A groove lined with greasy side chains, many of them aromatic, is an inviting place to dock a small protein. Here, though, the groove is edged with charges of both signs. A binder has to fill the oily part with side chains of the right size and shape, and also meet the rim without setting like charges against each other or burying a charge where it has no partner.

The target is an immunity protein 63 domain-containing protein from an unclassified Pseudodesulfovibrio, and the sequence shown may be only one domain of it. The binder is a 76-residue minibinder built from helices. Every structure and every better-or-worse call below is a computer prediction; none has been checked by experiment.

Target sequence: MKTIKELQNELLRIGQIINANEDYLRIGEGVDVIIDVKIHGDEYHYIVIERGNEQKRIITNSSFELMFLFISSAAFSLSSRYAANNKIPGQDFRRLMFQHYLELLRRIGPRWEKRGQQKIDEILKKYPYEDE

Starting binder sequence: MLEEKVEIAIKVLDLYSKEGEYKIATSAIRSFIEFSDFFAAENVKKELKEKIEERIKETKDEEYKKALEKILKAID

Here is the predicted structure of the unmutated complex.
Amino acid sequence: MKTIKELQNELLRIGQIINANEDYLRIGEGVDVIIDVKIHGDEYHYIVIERGNEQKRIITNSSFELMFLFISSAAFSLSSRYAANNKIPGQDFRRLMFQHYLELLRRIGPRWEKRGQQKIDEILKKYPYEDE
Amino acid sequence: MLEEKVEIAIKVLDLYSKEGEYKIATSAIRSFIEFSDFFAAENVKKELKEKIEERIKETKDEEYKKALEKILKAID
Repeated sequence: MKTIKELQNELLRIGQIINANEDYLRIGEGVDVIIDVKIHGDEYHYIVIERGNEQKRIITNSSFELMFLFISSAAFSLSSRYAANNKIPGQDFRRLMFQHYLELLRRIGPRWEKRGQQKIDEILKKYPYEDE
Repeated sequence: MLEEKVEIAIKVLDLYSKEGEYKIATSAIRSFIEFSDFFAAENVKKELKEKIEERIKETKDEEYKKALEKILKAID
């Protein structure tokens, strides 16, 4: 188990590797939406809070999975902006976005890229590419 | 940060809608909702809904309107 301080330090270190906006990586801090982390026994609780109201809670005993929730959000922000600025007519927007998202995660390490691919696979199972 | 996510989602919606690529536009928005936990926040969802509703009111394209209504149902 990592402490909240150790998690925060590691998130910021990893964020620098991909030049992430650190606002996505702050635990318990934010303007409109706050992502907080609580430790209950062997579990991390990742909590989405808006103006004091809990909107979502994800529970895991894995510090890697917990950090992935933060890093994935930061990488998504970067990759969605990249794809929007480099739009390819007729191609599903998400092809370029997912390619860049995986590239960012690979800079951190192959375990991160593999986990990111799993998230993409889950989404594509629900919403296959729509290249007309 | 929250404005950024809604702004990017709407930018993508509009860019592809101009070209009649409604399926690409709407699938991107649905994926954004699944991809980011920030879309669990009520104000983020409300802002996205309002912008989609504006487009439903403005468009004369029934195919686009139908696609946008599907997105509204998927939010929540």

In the starting model, the middle of the binder's helix 2 does most of the greasy work. F35 reaches target residues F76, F98, Y101, K119 and I123, F32 sits against F76, F93 and M97, and F38 meets Y24, V33 and I35. Helix 1 runs alongside, with E4 paired to R81 and Y16 near K87 and F93. The starting design is the first running best, and each trial changes whichever design holds that place.

Trial 1 is I24L. I24, on helix 2, touches the target's D92 and E130. The substitution is predicted to bind worse, so the running best stays. L24 keeps both contacts and adds G90 and D131, so lost contact at this position doesn't explain the result. The two side chains are the same size but branch differently, and the shape may matter here.

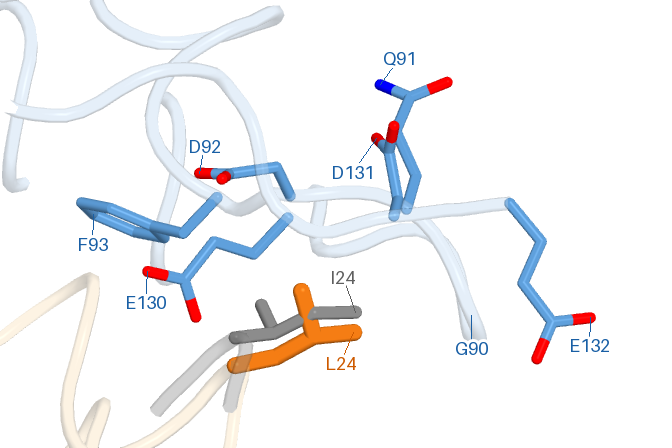
Close-up of I24L, with the old side chain in gray, the new one in orange and target residues including G90, D92, E130 and D131 in blue. In every panel, a dashed line is a polar contact in that particular model; the text follows the consensus of the predictions, so the two can differ.

Trial 2 is F38N, also on helix 2, where F38 lies against Y24, V33 and I35 of the target. The result is a predicted loss, and the design is not carried forward. N38 keeps only a slight contact with I35. A small polar side chain is probably a poor replacement for a large aromatic one beside valine and isoleucine.

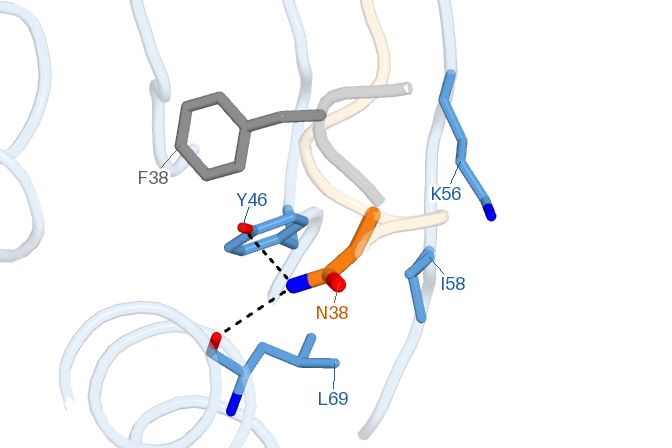
Close-up of F38N, with the old binder laid onto the new pose and target residues Y46, K56, I58 and L69 drawn.

Trial 3 is F35R. F35 sits among F76, F98, Y101, K119 and I123, and its backbone hydrogen-bonds to K119. With arginine there, the binder is expected to be far weaker, and the running best is unchanged. The model finds no dependable placement for R35. The likely reason is that a positive charge suits neither the greasy surroundings nor nearby K119.

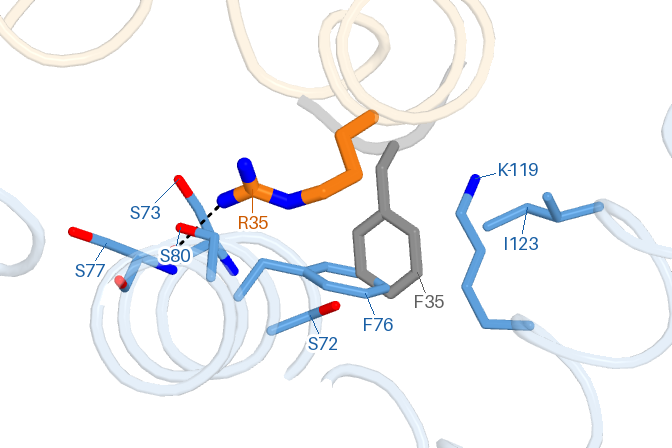
Close-up of F35R, with target residues S72, S73, F76, K119 and I123 among those drawn.

Trial 4 pairs S27Q with F35Y, both on helix 2. S27 makes only light contact with D92, R94 and E130, while F35 has the broad contacts just described. Together they are predicted to impair binding, and neither is kept. Q27 gains a hydrogen bond to E130 and contact with Y127, but Y35 keeps only K119 and I123. The added hydroxyl may fit poorly in a greasy pocket, though the pairing leaves the blame unassigned.

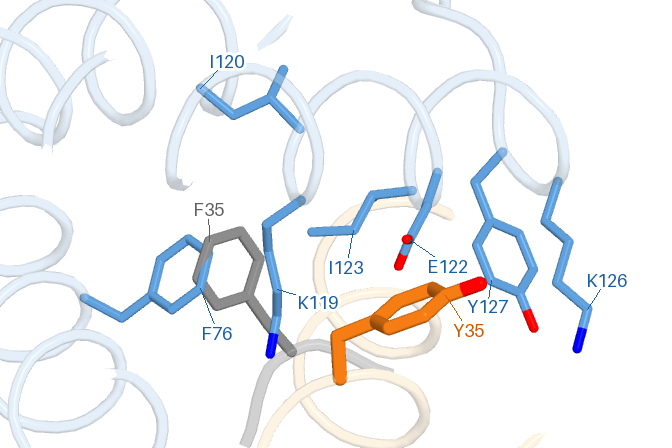
Close-up of F35Y, with target residues F76, K119, I123, K126 and Y127 among those drawn.

Trial 5 combines S27D and F32H. S27 is the lightly touching serine from the last trial, and F32 rests against F76, F93 and M97. This pair is predicted to bind more weakly, so the running best holds. D27 brings a negative charge close to D92 and E130, which should repel it. H32 finds a hydrogen bond to S80 but gives up F93 and M97. Either change could be responsible.

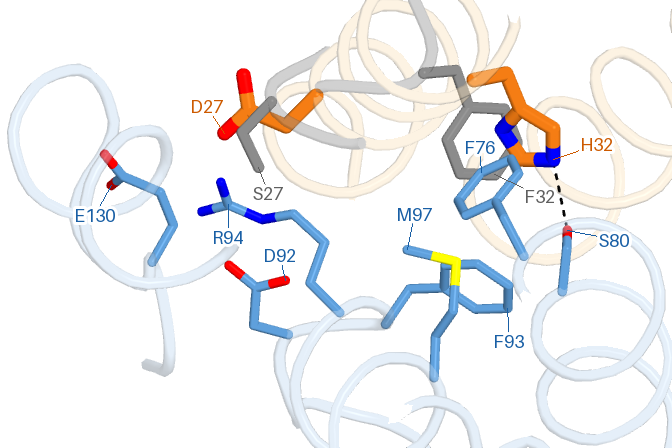
Close-up of F32H and S27D, with target residues F76, S80, D92, F93, M97 and E130 among those drawn.

Trial 6 is E4L, on helix 1. E4 forms a salt bridge with R81 and hydrogen bonds to Y24 and S77. Predicted binding is about the same, and the running best is retained. L4 only grazes Y24 and R81, so several polar contacts vanish at no clear predicted cost. One possible reading is that leucine avoids the price of stripping water from a charged side chain.

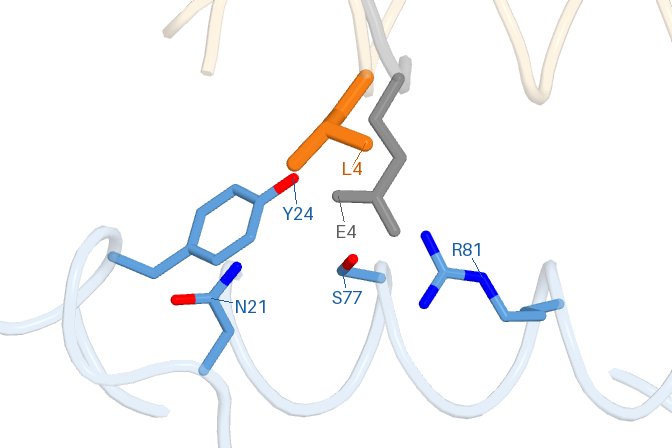
Close-up of E4L, with target residues N21, Y24, S77 and R81 drawn.

Trial 7 joins V12F on helix 1 to R30Y on helix 2. V12 touches F93, and R30 lies against Y127. The double substitution is expected to be a weaker binder and is set aside. F12 keeps F93 and adds A84, while Y30 stays on Y127, so the contacts at these two positions don't explain the loss. Phenylalanine's extra bulk at position 12 is one suspect.

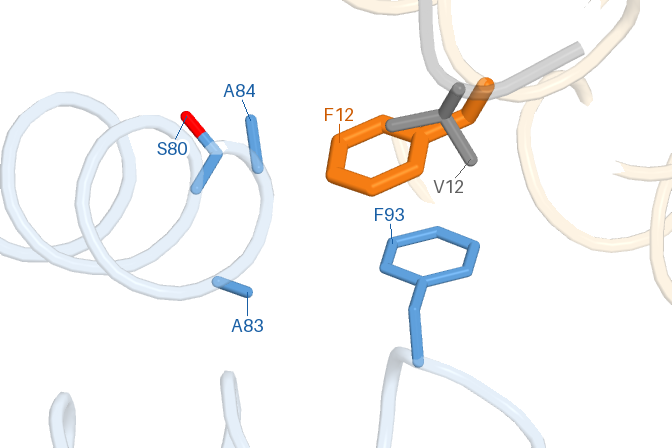
Close-up of V12F, with target residues S80, A83, A84 and F93 drawn.

Trial 8 changes Y16R on helix 1 and D37E on helix 2. Y16 sits against K87 and F93, and its side chain hydrogen-bonds to the backbone of Q91. D37 forms a salt bridge with K56 and a hydrogen bond to Y46. The outcome is a large predicted loss, and the running best remains. Neither new side chain settles into a reliable position. R16 would put a positive charge near K87, a plausible problem, but the share owed to D37E is unknown.

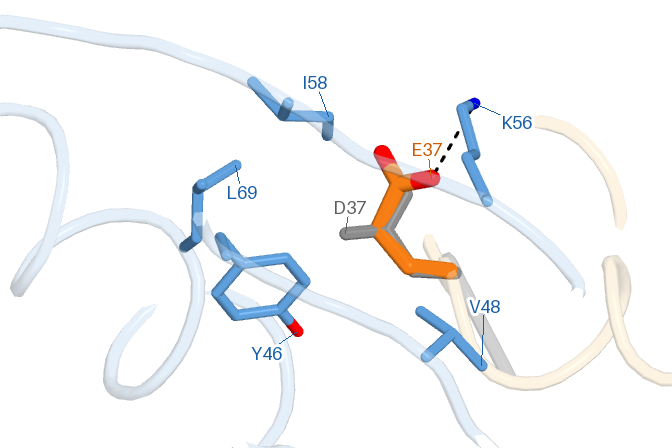
Close-up of D37E, with target residues Y46, V48, K56, I58 and L69 drawn.

Trial 9 is E34Y, on helix 2, where E34 makes a salt bridge with K126 and also touches Y127. The substitution is predicted to bind worse and goes no further. Y34 stays against Y127 and hydrogen-bonds to it, but the contact with K126 is gone. Losing that pair of opposite charges is the likeliest cost.

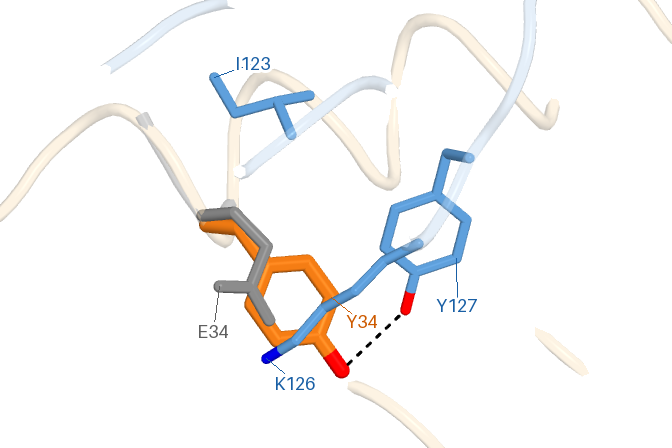
Close-up of E34Y, with target residues I123, K126 and Y127 drawn.

Trial 10 is F32L, back at the phenylalanine that meets F76, F93 and M97. It brings a predicted loss, leaving the running best in place. L32 still reaches F76 and M97 but no longer F93. Leucine is smaller and has no aromatic ring, so it probably fills this space less well.

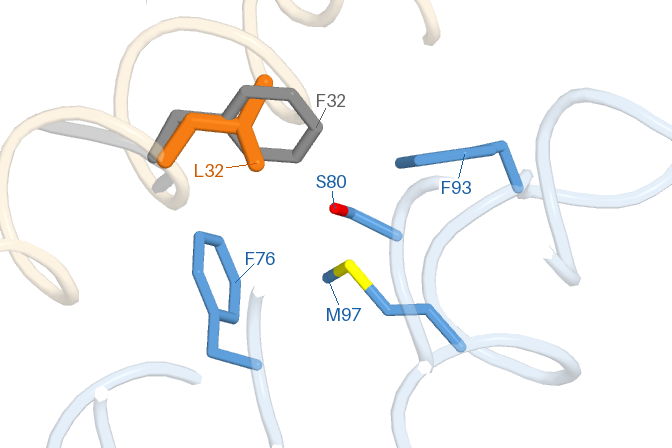
Close-up of F32L, with target residues F76, S80, F93 and M97 drawn.

Trial 11 couples M1S, at the binder's first residue, with F35L. M1 covers D23 and Y24; F35 holds its wide set of contacts around F76 and I123. The pair is predicted to impair binding and is dropped. S1 only skims Y24, and L35 keeps F76, K119 and I123 but loses F98 and Y101. Both new side chains are smaller, which may leave gaps, and the trial can't say which matters more.

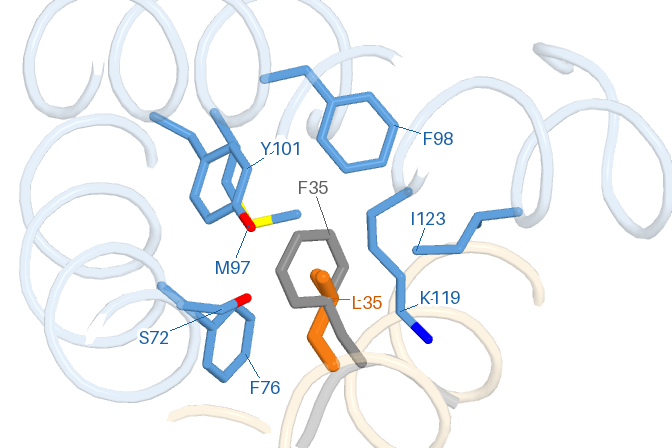
Close-up of F35L, with target residues F76, F98, Y101, K119 and I123 among those drawn.

Trial 12 is V12I, a single substitution at the helix 1 valine that touches F93. It is predicted to bind more weakly, so valine stays. I12 still meets F93, and the contacts give no clear reason for the loss. Isoleucine is slightly larger than valine, so a tight fit is possible.

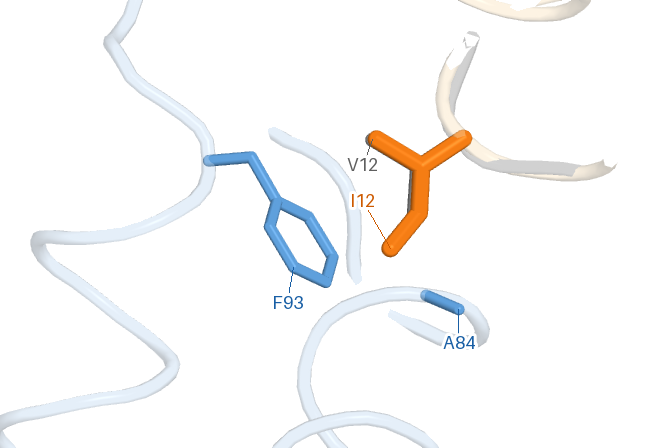
Close-up of V12I, with target residues A84 and F93 drawn.

Trial 13 brings together K5L on helix 1 and R30Y on helix 2. K5 lies against Y24, and R30 against Y127. This pair is predicted to bind better and becomes the new running best. Both new side chains keep the old partners. Replacing two charged side chains with less polar ones beside tyrosines may help, but the trial doesn't separate the two.

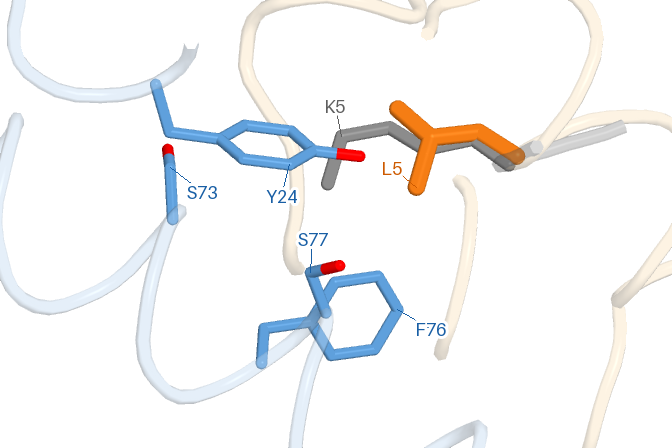
Close-up of K5L, with target residues Y24, S73, F76 and S77 drawn.

Trial 14, built on that new design, makes Y16G and F35D. Y16 still contacts K87, F93 and the backbone of Q91, and F35 still fills its pocket. The pair is predicted to bind much worse, and the running best is kept. G16 has no lasting contact with the target. D35 gains a salt bridge with K119 but loses F98, Y101 and I123. A charge is probably a poor substitute for an aromatic ring here, though losing Y16 may also contribute.

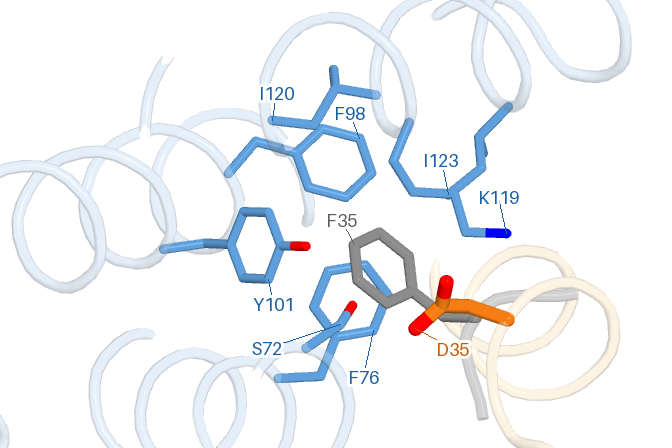
Close-up of F35D, with target residues F76, F98, Y101, K119 and I123 among those drawn.

Trial 15 pairs L5I on helix 1 with E42K at helix 3. L5 touches Y24, while E42 hydrogen-bonds to E50 through its backbone. The prediction shows no real change, and the running best stays as it is. I5 still meets Y24, and K42 keeps the same backbone bond. That bond doesn't depend directly on the side chain, which may be why the swap is tolerated.

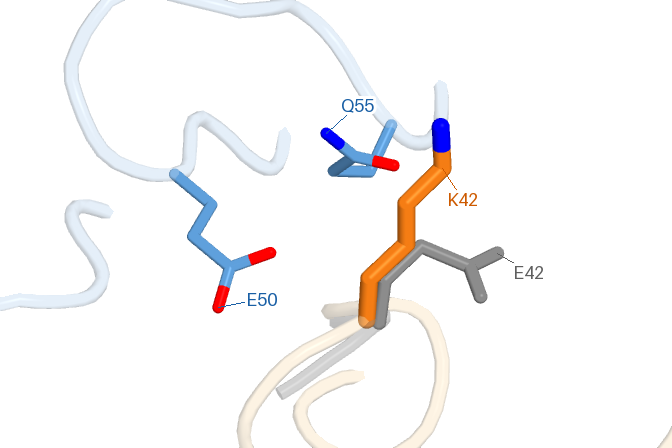
Close-up of E42K, with target residues E50 and Q55 drawn.

Trial 16 puts E4R together with F32I. In the running best, E4 pairs with R81 and hydrogen-bonds to Y24, and F32 touches F76, S80, F93 and M97. The double substitution is expected to be a weaker binder and is not adopted. R4 finds no stable partner, plausibly because it would face the like charge of R81. I32 keeps only F76. The two effects can't be separated.

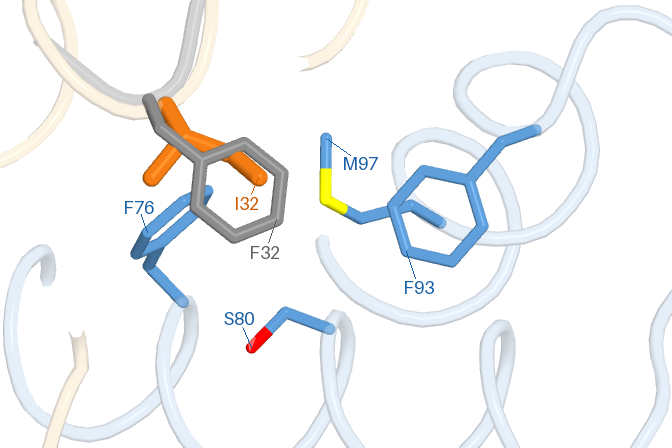
Close-up of F32I, with target residues F76, S80, F93 and M97 drawn.

Trial 17 makes F32V and F35D, altering two neighboring phenylalanines that both rest on F76. The result is another large predicted loss, and both phenylalanines stay. V32 has no steady contact, while D35 again pairs with K119 and again loses F98, Y101 and I123. Giving up two aromatic rings at once probably empties much of the greasy contact.

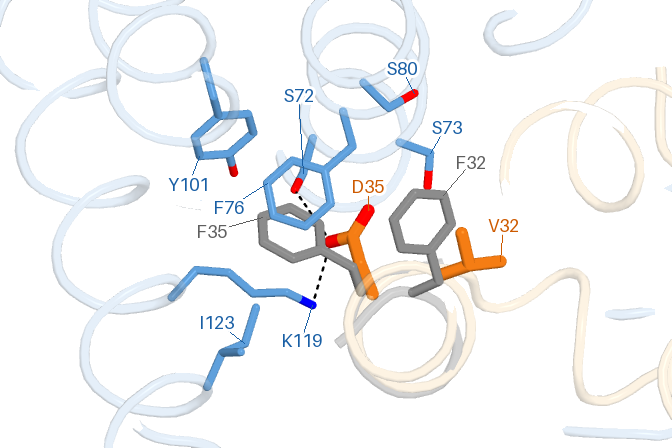
Close-up of F35D and F32V, with target residues F76, S80, Y101, K119 and I123 among those drawn.

Trial 18 combines L2Y and L15M, both on helix 1. L2 touches V33, and L15 lies along K87. Together they are predicted to improve binding, and the pair is carried forward as the new running best. Y2 and M15 keep those same partners, while nearby M1 gains a backbone hydrogen bond to Y24 and L5 reaches S77. Those small gains may contribute, but the contacts don't show which substitution helps.

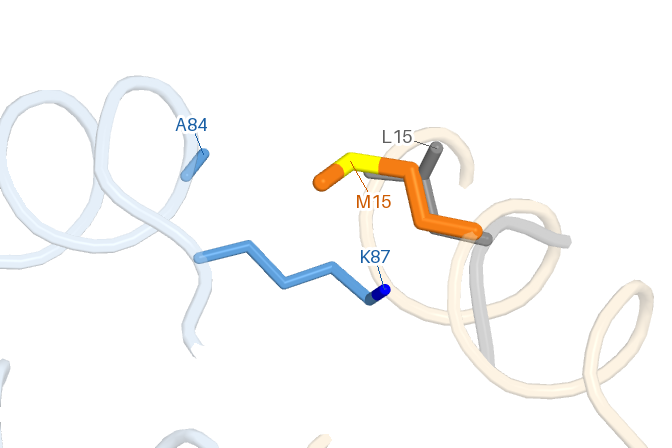
Close-up of L15M, with target residues A84 and K87 drawn.

Trial 19 is A40G, in the loop between helices 2 and 3, where A40 rests on K56. The substitution is predicted to bind far more tightly and replaces the running best. G40 itself makes only faint contact with V48 and K56. Elsewhere, M1 reaches V33 and I35 and Y2 reaches E50, while Y16 and S31 lose hydrogen bonds. Glycine is the most flexible residue, so the loop may now let the helices sit better, but the contacts alone don't account for so large a gain.

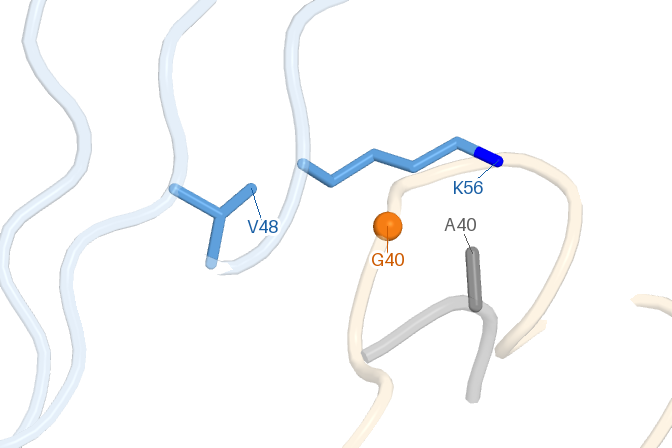
Close-up of A40G, with the old binder laid onto the new pose and target residues V48 and K56 drawn.

The last design is therefore the overall best, and it is predicted to bind far better than the start. It carries L2Y, K5L, L15M, R30Y and A40G.

Final binder sequence: MYEELVEIAIKVLDMYSKEGEYKIATSAIYSFIEFSDFFGAENVKKELKEKIEERIKETKDEEYKKALEKILKAID

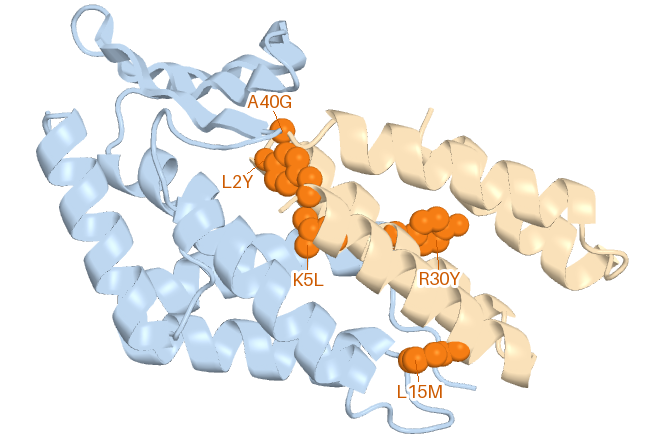
The whole final complex, with the target in pale blue, the binder in pale orange and the side chains that differ from the start as orange spheres.

What does this target want from a binder? Above all, the predictions favor phenylalanine at binder positions 32, 35 and 38. At 32, even leucine alone costs predicted binding, and histidine, isoleucine and valine appear only in losing pairs. At 35, arginine alone is very costly. Tyrosine, leucine and aspartate also lose there, always with a partner change, and aspartate's salt bridge with K119 doesn't rescue it. At 38, the one replacement tried, asparagine, loses.

Around that core, fit seems to matter. Valine is favored at 12, where isoleucine loses alone and phenylalanine loses in a pair, and isoleucine is favored over leucine at 24. Position 5 seems to suit a greasy side chain: leucine arrives in a winning pair, and isoleucine does about as well in a neutral one. Tyrosine at 30 is less certain, since it appears in both a losing pair and a winning one. Tyrosine at 2 and methionine at 15 win only together.

On the rim, charge should match the neighbor. Glutamate at 34 suits K126. At 4, leucine is tolerated, but arginine, facing R81, is a suspect in a losing pair. Acid at 27, near D92 and E130, looks unwise, though that too was tested only in a pair. Tyrosine at 16 and aspartate at 37 are best left alone, because changes there appear only in losing pairs. Glycine at 40 has the clearest support of any change: it was made alone, and its predicted gain is large.